# Fitting a minibinder to the sheet of a YadA-like protein

The surface covered by this binder was mostly a β-sheet, rich in alanine, glycine and valine, with tyrosines and polar loops toward its margins. It belongs to a YadA-like family protein from Gammaproteobacteria.

Target sequence: MGAIDDRVTNLGDQMQQAFYDTNQRIDDVKKHANAGIAAAMALEAAPYLAGKYTYAVGAAYHGGENAVGVTLRKTADNGRWSLSGGVAAASQGDPSFRVGLSGSFN

Starting binder: SGKKDLEELDDLIKEYLKDLKKAKTPEERKKAFKKFVKKAKKLAEESGGEVEVDEDEGSMMFKMNFPSASDKVLKIIKKMMKKMIKVAENQ

In silico complex, binder last:
Amino acid sequence: MGAIDDRVTNLGDQMQQAFYDTNQRIDDVKKHANAGIAAAMALEAAPYLAGKYTYAVGAAYHGGENAVGVTLRKTADNGRWSLSGGVAAASQGDPSFRVGLSGSFN
Amino acid sequence: SGKKDLEELDDLIKEYLKDLKKAKTPEERKKAFKKFVKKAKKLAEESGGEVEVDEDEGSMMFKMNFPSASDKVLKIIKKMMKKMIKVAENQ
């Protein structure tokens, strides 16, 4: 077995390691995606009540990942508009944030 | 009474956040979710909060809503949000 055989074997090992690393990265992306969906599901809108601060707690399980979220809402005294904001923590990834403005008009 | 109920909710969220960090498998995460929901439903029943649980293939969702009118309640909610951010940033 000459030096060429050793080089072929070493290249084969490098290819197997690259394939393994790629599969691990794909699995990690899938976990982060599912955790992000769980976080979005956990960001529940708080009740729309004129003149009040309201809040909601949500939790979710999706695709093997889970999350919890807390949302705070302030509705105008006349009930015509409402501002909400929330944060979620999931089993993977960074915090998720959501803000929303909702209301009615004639 | 609303402050005491919210402090109990903060404790439940703290427990669930610990479970999120610790769980390694989908089964452990599902168990953690169901444990949180069971305790949160009991709290909502005692405090008059609205609860909704929805389950679909491969997914589960829990929602709990409360009216809030006091500055003390807002302060606690802000602290909860900061805690959740810290836990998520450490993952």

The 91-residue minibinder paired a strand with the target's Tyr55 to Tyr61, backbone to backbone, and laid three helices across the sheet. Nothing was measured in a lab: every structure and every effect came from a computer prediction. Each step changed the baseline, the best binder up to that point.

Step 1. D54K and G58D were predicted to improve binding and became the baseline. Binder position 54, in the first strand, had no lasting target contact before or after. In the following loop, Asp58 kept glycine's backbone hydrogen bond to the target's Gly63. Aspartate often suits tight turns and may have steadied this one, but the contacts did not explain the gain.

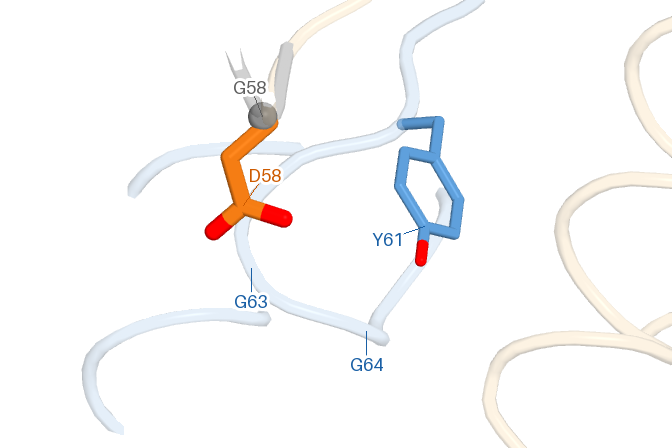
G58D near the target's Tyr61, Gly63 and Gly64, with the old side chain in gray, the new one in orange and target residues in blue. The close-ups each come from a single predicted structure, whose polar contacts are dashed; only those that persist from model to model count as bonds in the text.

Step 2. M61I and P67F left predicted binding about the same and were not kept. On the pairing strand, Ile61 settled against the target's Met41, which methionine had only grazed. In the next loop, Phe67 rested on the target's Pro47 and Leu49, where proline had made little contact. Extra hydrophobic contact at this margin brought no net benefit.

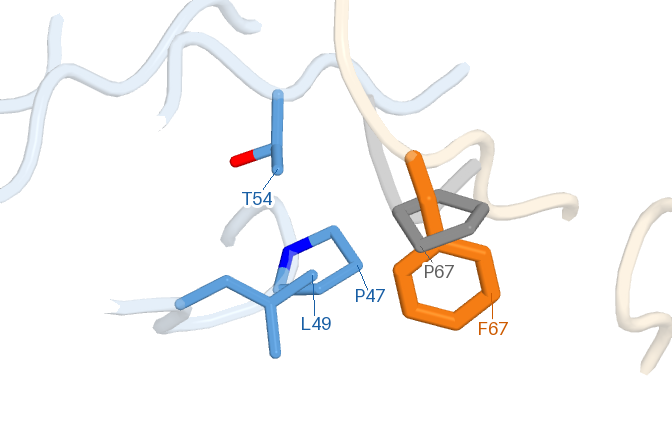
P67F beside the target's Pro47, Leu49 and Thr54.

Step 3. With P26Y and Q91W, the binder was predicted to bind far worse. Tyr26, in the second helix, added contact with the target's Tyr61, and the terminal Trp91 lay against the target's Ala90 and Ser91. However, the binder's Tyr16 lost its hydrogen bond to the target's Ala67, and its Ile13 left the target's Val57. The bulky rings may have displaced the first helix.

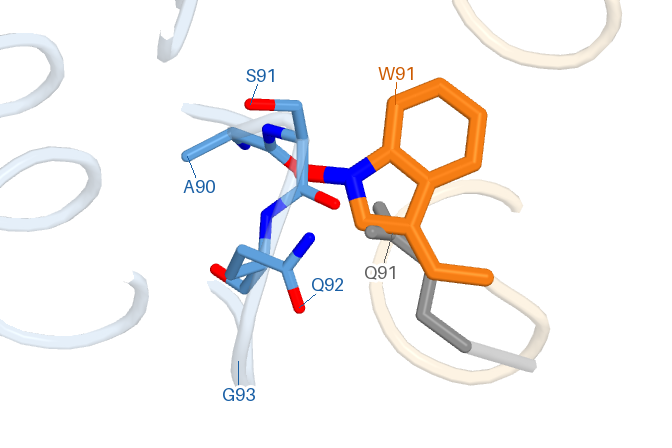
Q91W with the target's Ala90, Ser91, Gln92 and Gly93.

Step 4. L20Q and D58L were also predicted to bind far worse. Leu20, in the first helix, had covered the target's Asn66, Ala67, Ala90 and Ser91. Glutamine hydrogen-bonded to Asn66 but gave up both alanines, suggesting that this patch preferred a nonpolar cover. Leu58 kept the backbone bond to the target's Gly63, though a greasy residue may have suited the loop poorly.

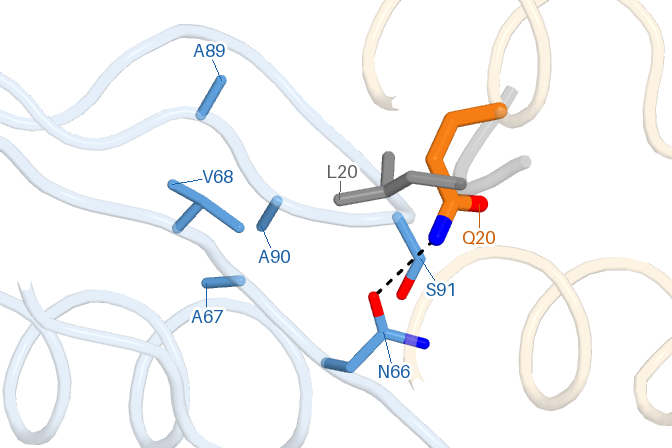
L20Q among the target's Asn66, Ala67, Ala90 and Ser91.

Step 5. F36Y and F66W weakened predicted binding. Tyr36, in the second helix, still met the target's Ala59, and Trp66, just past the pairing strand, retained packing and a backbone bond with the target's Tyr55. The larger side chains found no new partners, while the binder's Tyr16 again lost its bond to the target's Ala67.

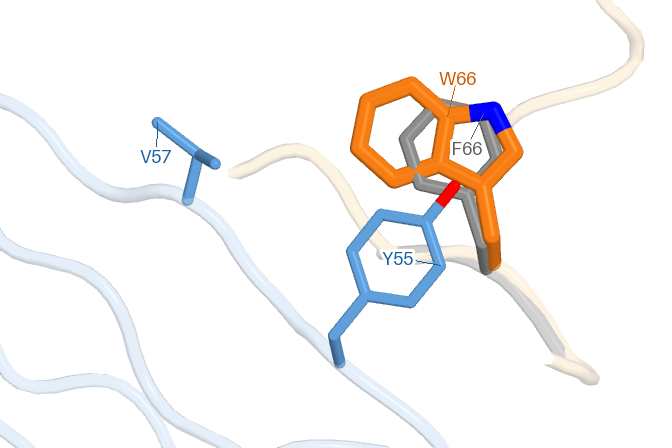
F66W next to the target's Tyr55 and Val57.

Step 6. The variant carrying L20M and M60Y was predicted to bind much worse. Of leucine's target partners, Met20 retained only Ser91. Tyr60 paired and packed with the target's Tyr61 as methionine had, but the first helix lost contacts with the target's Val57 and Val68. Crowding by the new ring was one possible cause.

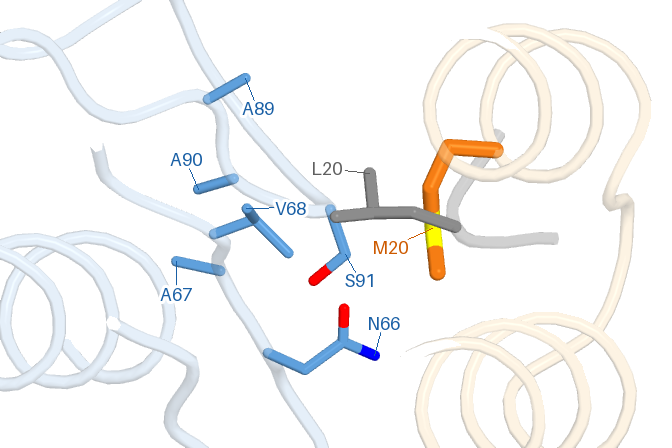
L20M near the target's Asn66, Ala67, Ala90 and Ser91.

Step 7. V37A and M84V were predicted to bind better, and both joined the baseline. Position 37, in the second helix, made no persistent target contact either way. In the third helix, Val84 gave up methionine's reach to the target's Val68 through Val70, kept its Val87 and Ala88, and gained Ala89. Smaller side chains may have let the helices sit more snugly on the sheet.

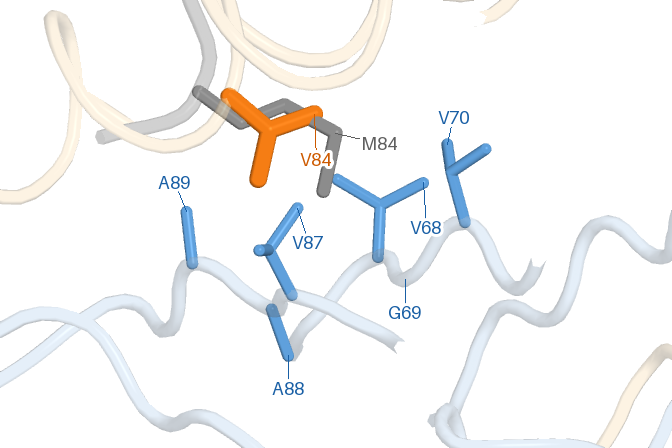
M84V over the target's Val68, Val70, Val87 and Ala89.

Step 8. L20M with F33V made little difference to predicted binding, so the baseline stood. This time Met20 covered the target's Asn66, Ala67, Val68 and Ala90. Val33, in the second helix, lost the target's Ala59 but kept Ala60 and Tyr61 and added Asn66. Methionine could therefore be accommodated at 20, pointing to M60Y or the combination as the trouble in step 6.

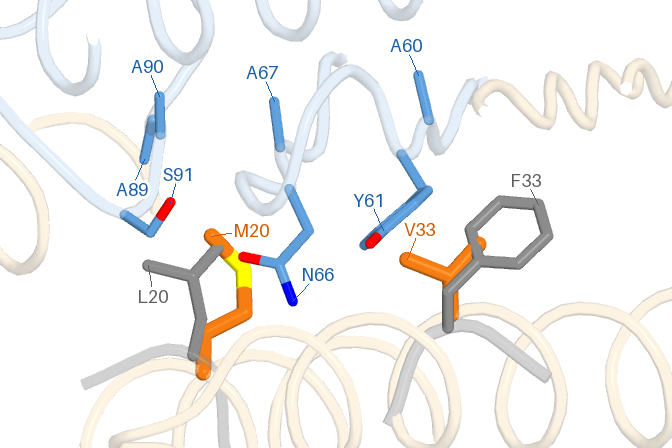
L20M and F33V with the target's Ala60, Tyr61, Asn66 and Ala90.

Step 9. L6F and I85V were roughly neutral for predicted binding and were set aside. Phe6, in the first helix, leaned on the target's Tyr55 as leucine had. Val85, in the third, kept the target's Val87 and Phe97 and added Pro95. Both sites seemed to accept some variation in hydrophobic size.

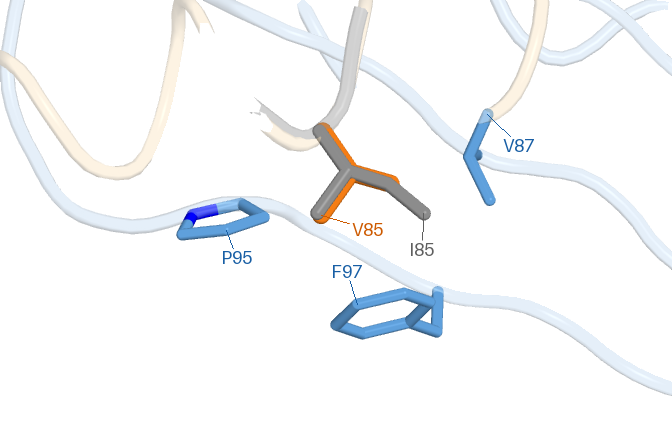
I85V against the target's Val87, Pro95 and Phe97.

Step 10. For M61K and N65R, both on the pairing strand, predicted binding hardly moved, and neither was kept. Lys61 stayed against the target's Met41 and formed a salt bridge with its Glu44. Arg65 retained the target's Pro47 but lost Ala56. An exposed salt bridge competes with water, which may explain the lack of gain.

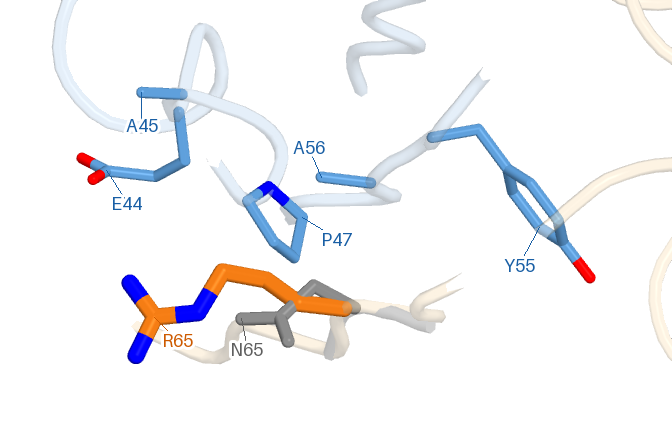
N65R near the target's Glu44, Pro47 and Ala56.

Step 11. F33E and Q91N were predicted to bind far worse. Glu33 touched the same target residues as phenylalanine, Ala59 through Tyr61, and hydrogen-bonded to the backbone of Ala60. Asn91 preserved glutamine's bond to the target's Ala90. Since valine had been tolerated at 33, burying a charge there was a plausible cost, though the shorter Asn91 could have contributed.

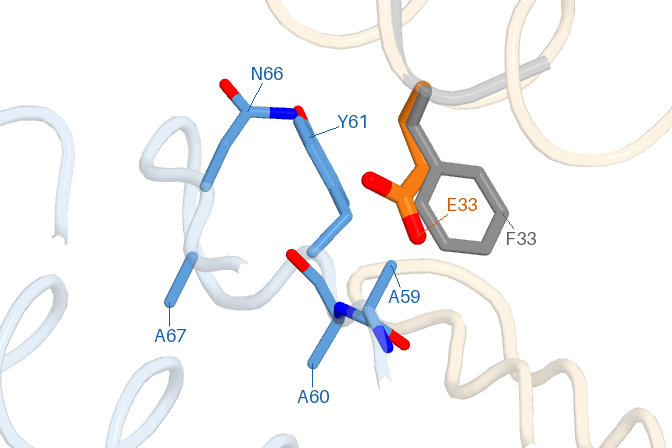
F33E facing the target's Ala59, Ala60 and Tyr61.

Step 12. D58Y and N65L sharply reduced predicted binding. Asp58 had bonded to the target's Gly63, and Asn65 had touched its Pro47 and Ala56. The variant could not be placed reliably on the target, leaving no new contacts to interpret. As in step 4, losing Asp58 accompanied a large drop.

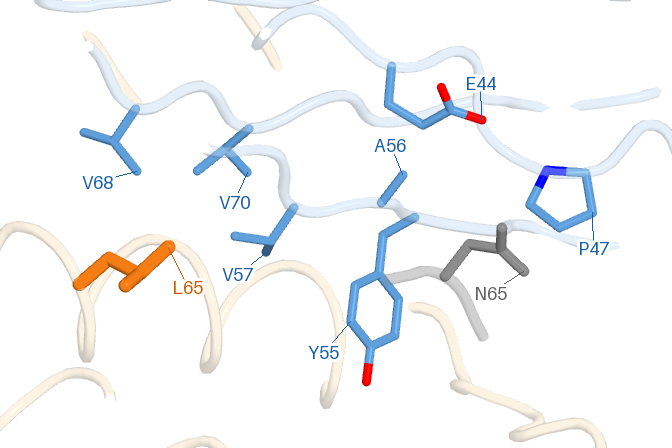
N65L, with the variant overlaid on the baseline's pose, near the target's Pro47, Tyr55 and Ala56.

Step 13. With M64P and M81Y, predicted binding fell steeply. Pro64 stayed against the target's Val57 with a backbone bond, but proline has no amide hydrogen to donate, and the binder's nearby Phe66 lost its pairing with the target's Tyr55. In the third helix, Tyr81 kept methionine's packing and added a bond to the target's Gly85 backbone. A distorted strand seemed the likelier cause.

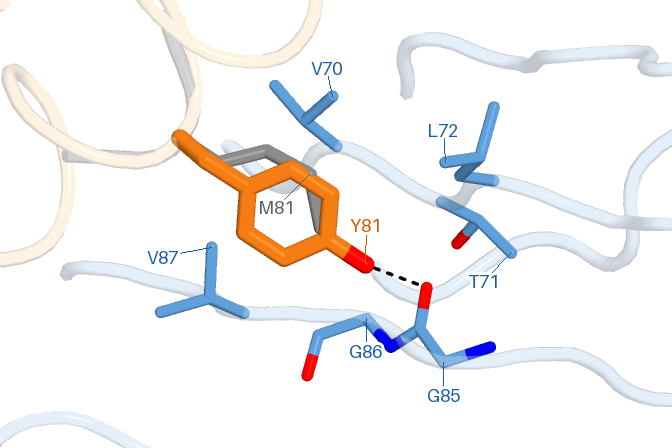
M81Y over the target's Val70, Leu72, Gly85 and Val87.

Step 14. I13V and Y16T, both in the first helix, were predicted to bind worse. Val13 still reached the target's Val57. Tyr16 had spanned the target's Ala59 and Asn66 through Val68, hydrogen-bonding to the Ala67 backbone, whereas threonine touched only Val68. It was probably too short to fill the space above these small residues.

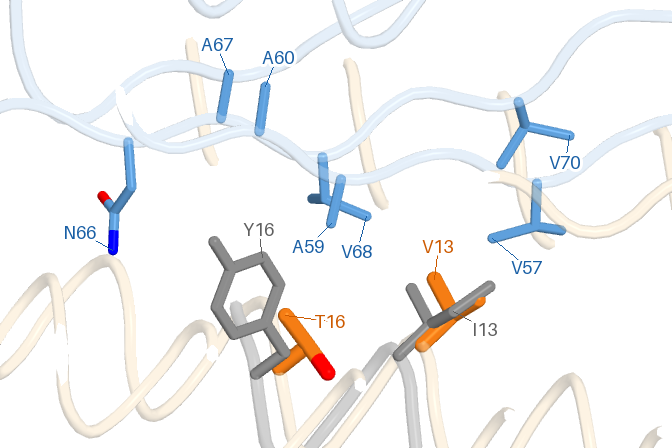
Y16T and I13V with the target's Val57, Ala59, Ala67 and Val68.

Step 15. S59G and M64I, on the pairing strand, gave a binder predicted to bind much worse. Gly59 lost serine's hydrogen bond to the target's His62, while Ile64 kept methionine's packing and backbone bond with the target's Val57. Glycine may have loosened the strand, although the branched isoleucine could also have fitted poorly.

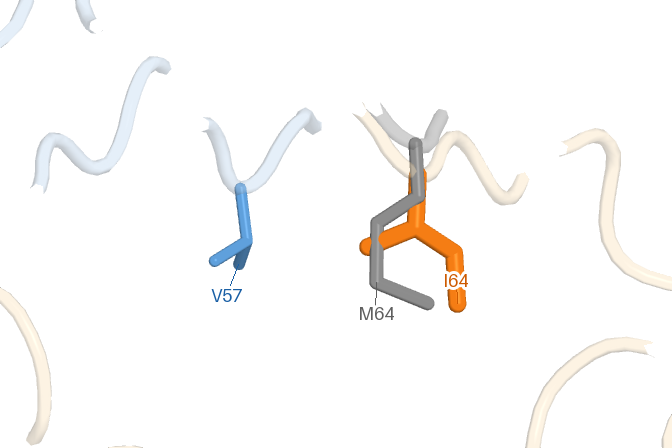
M64I beside the target's Val57.

Step 16. L20M and V87F were predicted to bind better and were carried forward. Met20 kept the target's Asn66, Ala67 and Ala90 but released Ser91. In the third helix, the binder's Val87 had lacked a regular target contact, whereas Phe87 reached the target's Ala89. The binder's Met80 also gained contact with the target's Val70. The new ring plausibly helped, but it was never tested alone.

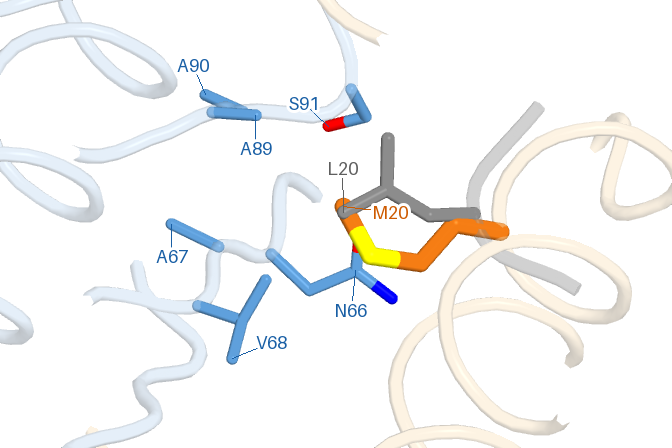
L20M beside the target's Asn66, Ala67 and Ala90.

The best design came from step 16 and carried L20M, V37A, D54K, G58D, M84V and V87F. It was predicted to bind far better than the starting binder, with a confidently modelled interface.

Final binder: SGKKDLEELDDLIKEYLKDMKKAKTPEERKKAFKKFAKKAKKLAEESGGEVEVKEDEDSMMFKMNFPSASDKVLKIIKKMMKKVIKFAENQ

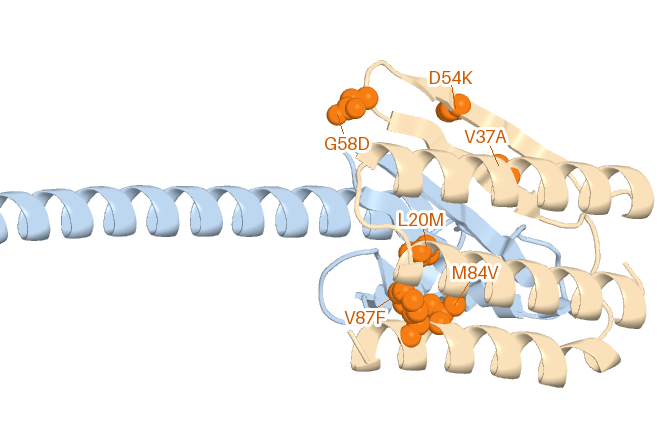
The whole final complex, with the target in pale blue, the binder in pale orange and the changed side chains as orange spheres.

## What the predictions favor

The predictions favored an intact strand pairing, with the binder's Met60, Phe62 and Met64 bonded to the backbone of the target's Tyr61, Ala59 and Val57. Leading into it, the binder's Asp58 and Ser59 supplied hydrogen bonds to the target's Gly63 and His62.

Across the sheet, they favored a fitted hydrophobic cover: the binder's Tyr16 over the target's Ala67 and Val68, methionine or leucine at 20, and a nonpolar residue at 33. In the third helix, Met81, a compact Val84 and an aromatic Phe87 covered the target's Val70, Val87 and Ala89. The binder's Arg29 and Lys63 formed salt bridges with the target's Glu65 and Glu44, though neither was varied.

Features to avoid, by the same predictions, included proline or glycine in the pairing strand, bulky hydrophobes at 58, glutamine at 20, a charge at 33 and a short side chain at 16. Added bulk at 26, 36, 60, 66 or 91 also accompanied losses. Because changes came in pairs, these preferences remained inferences about individual positions.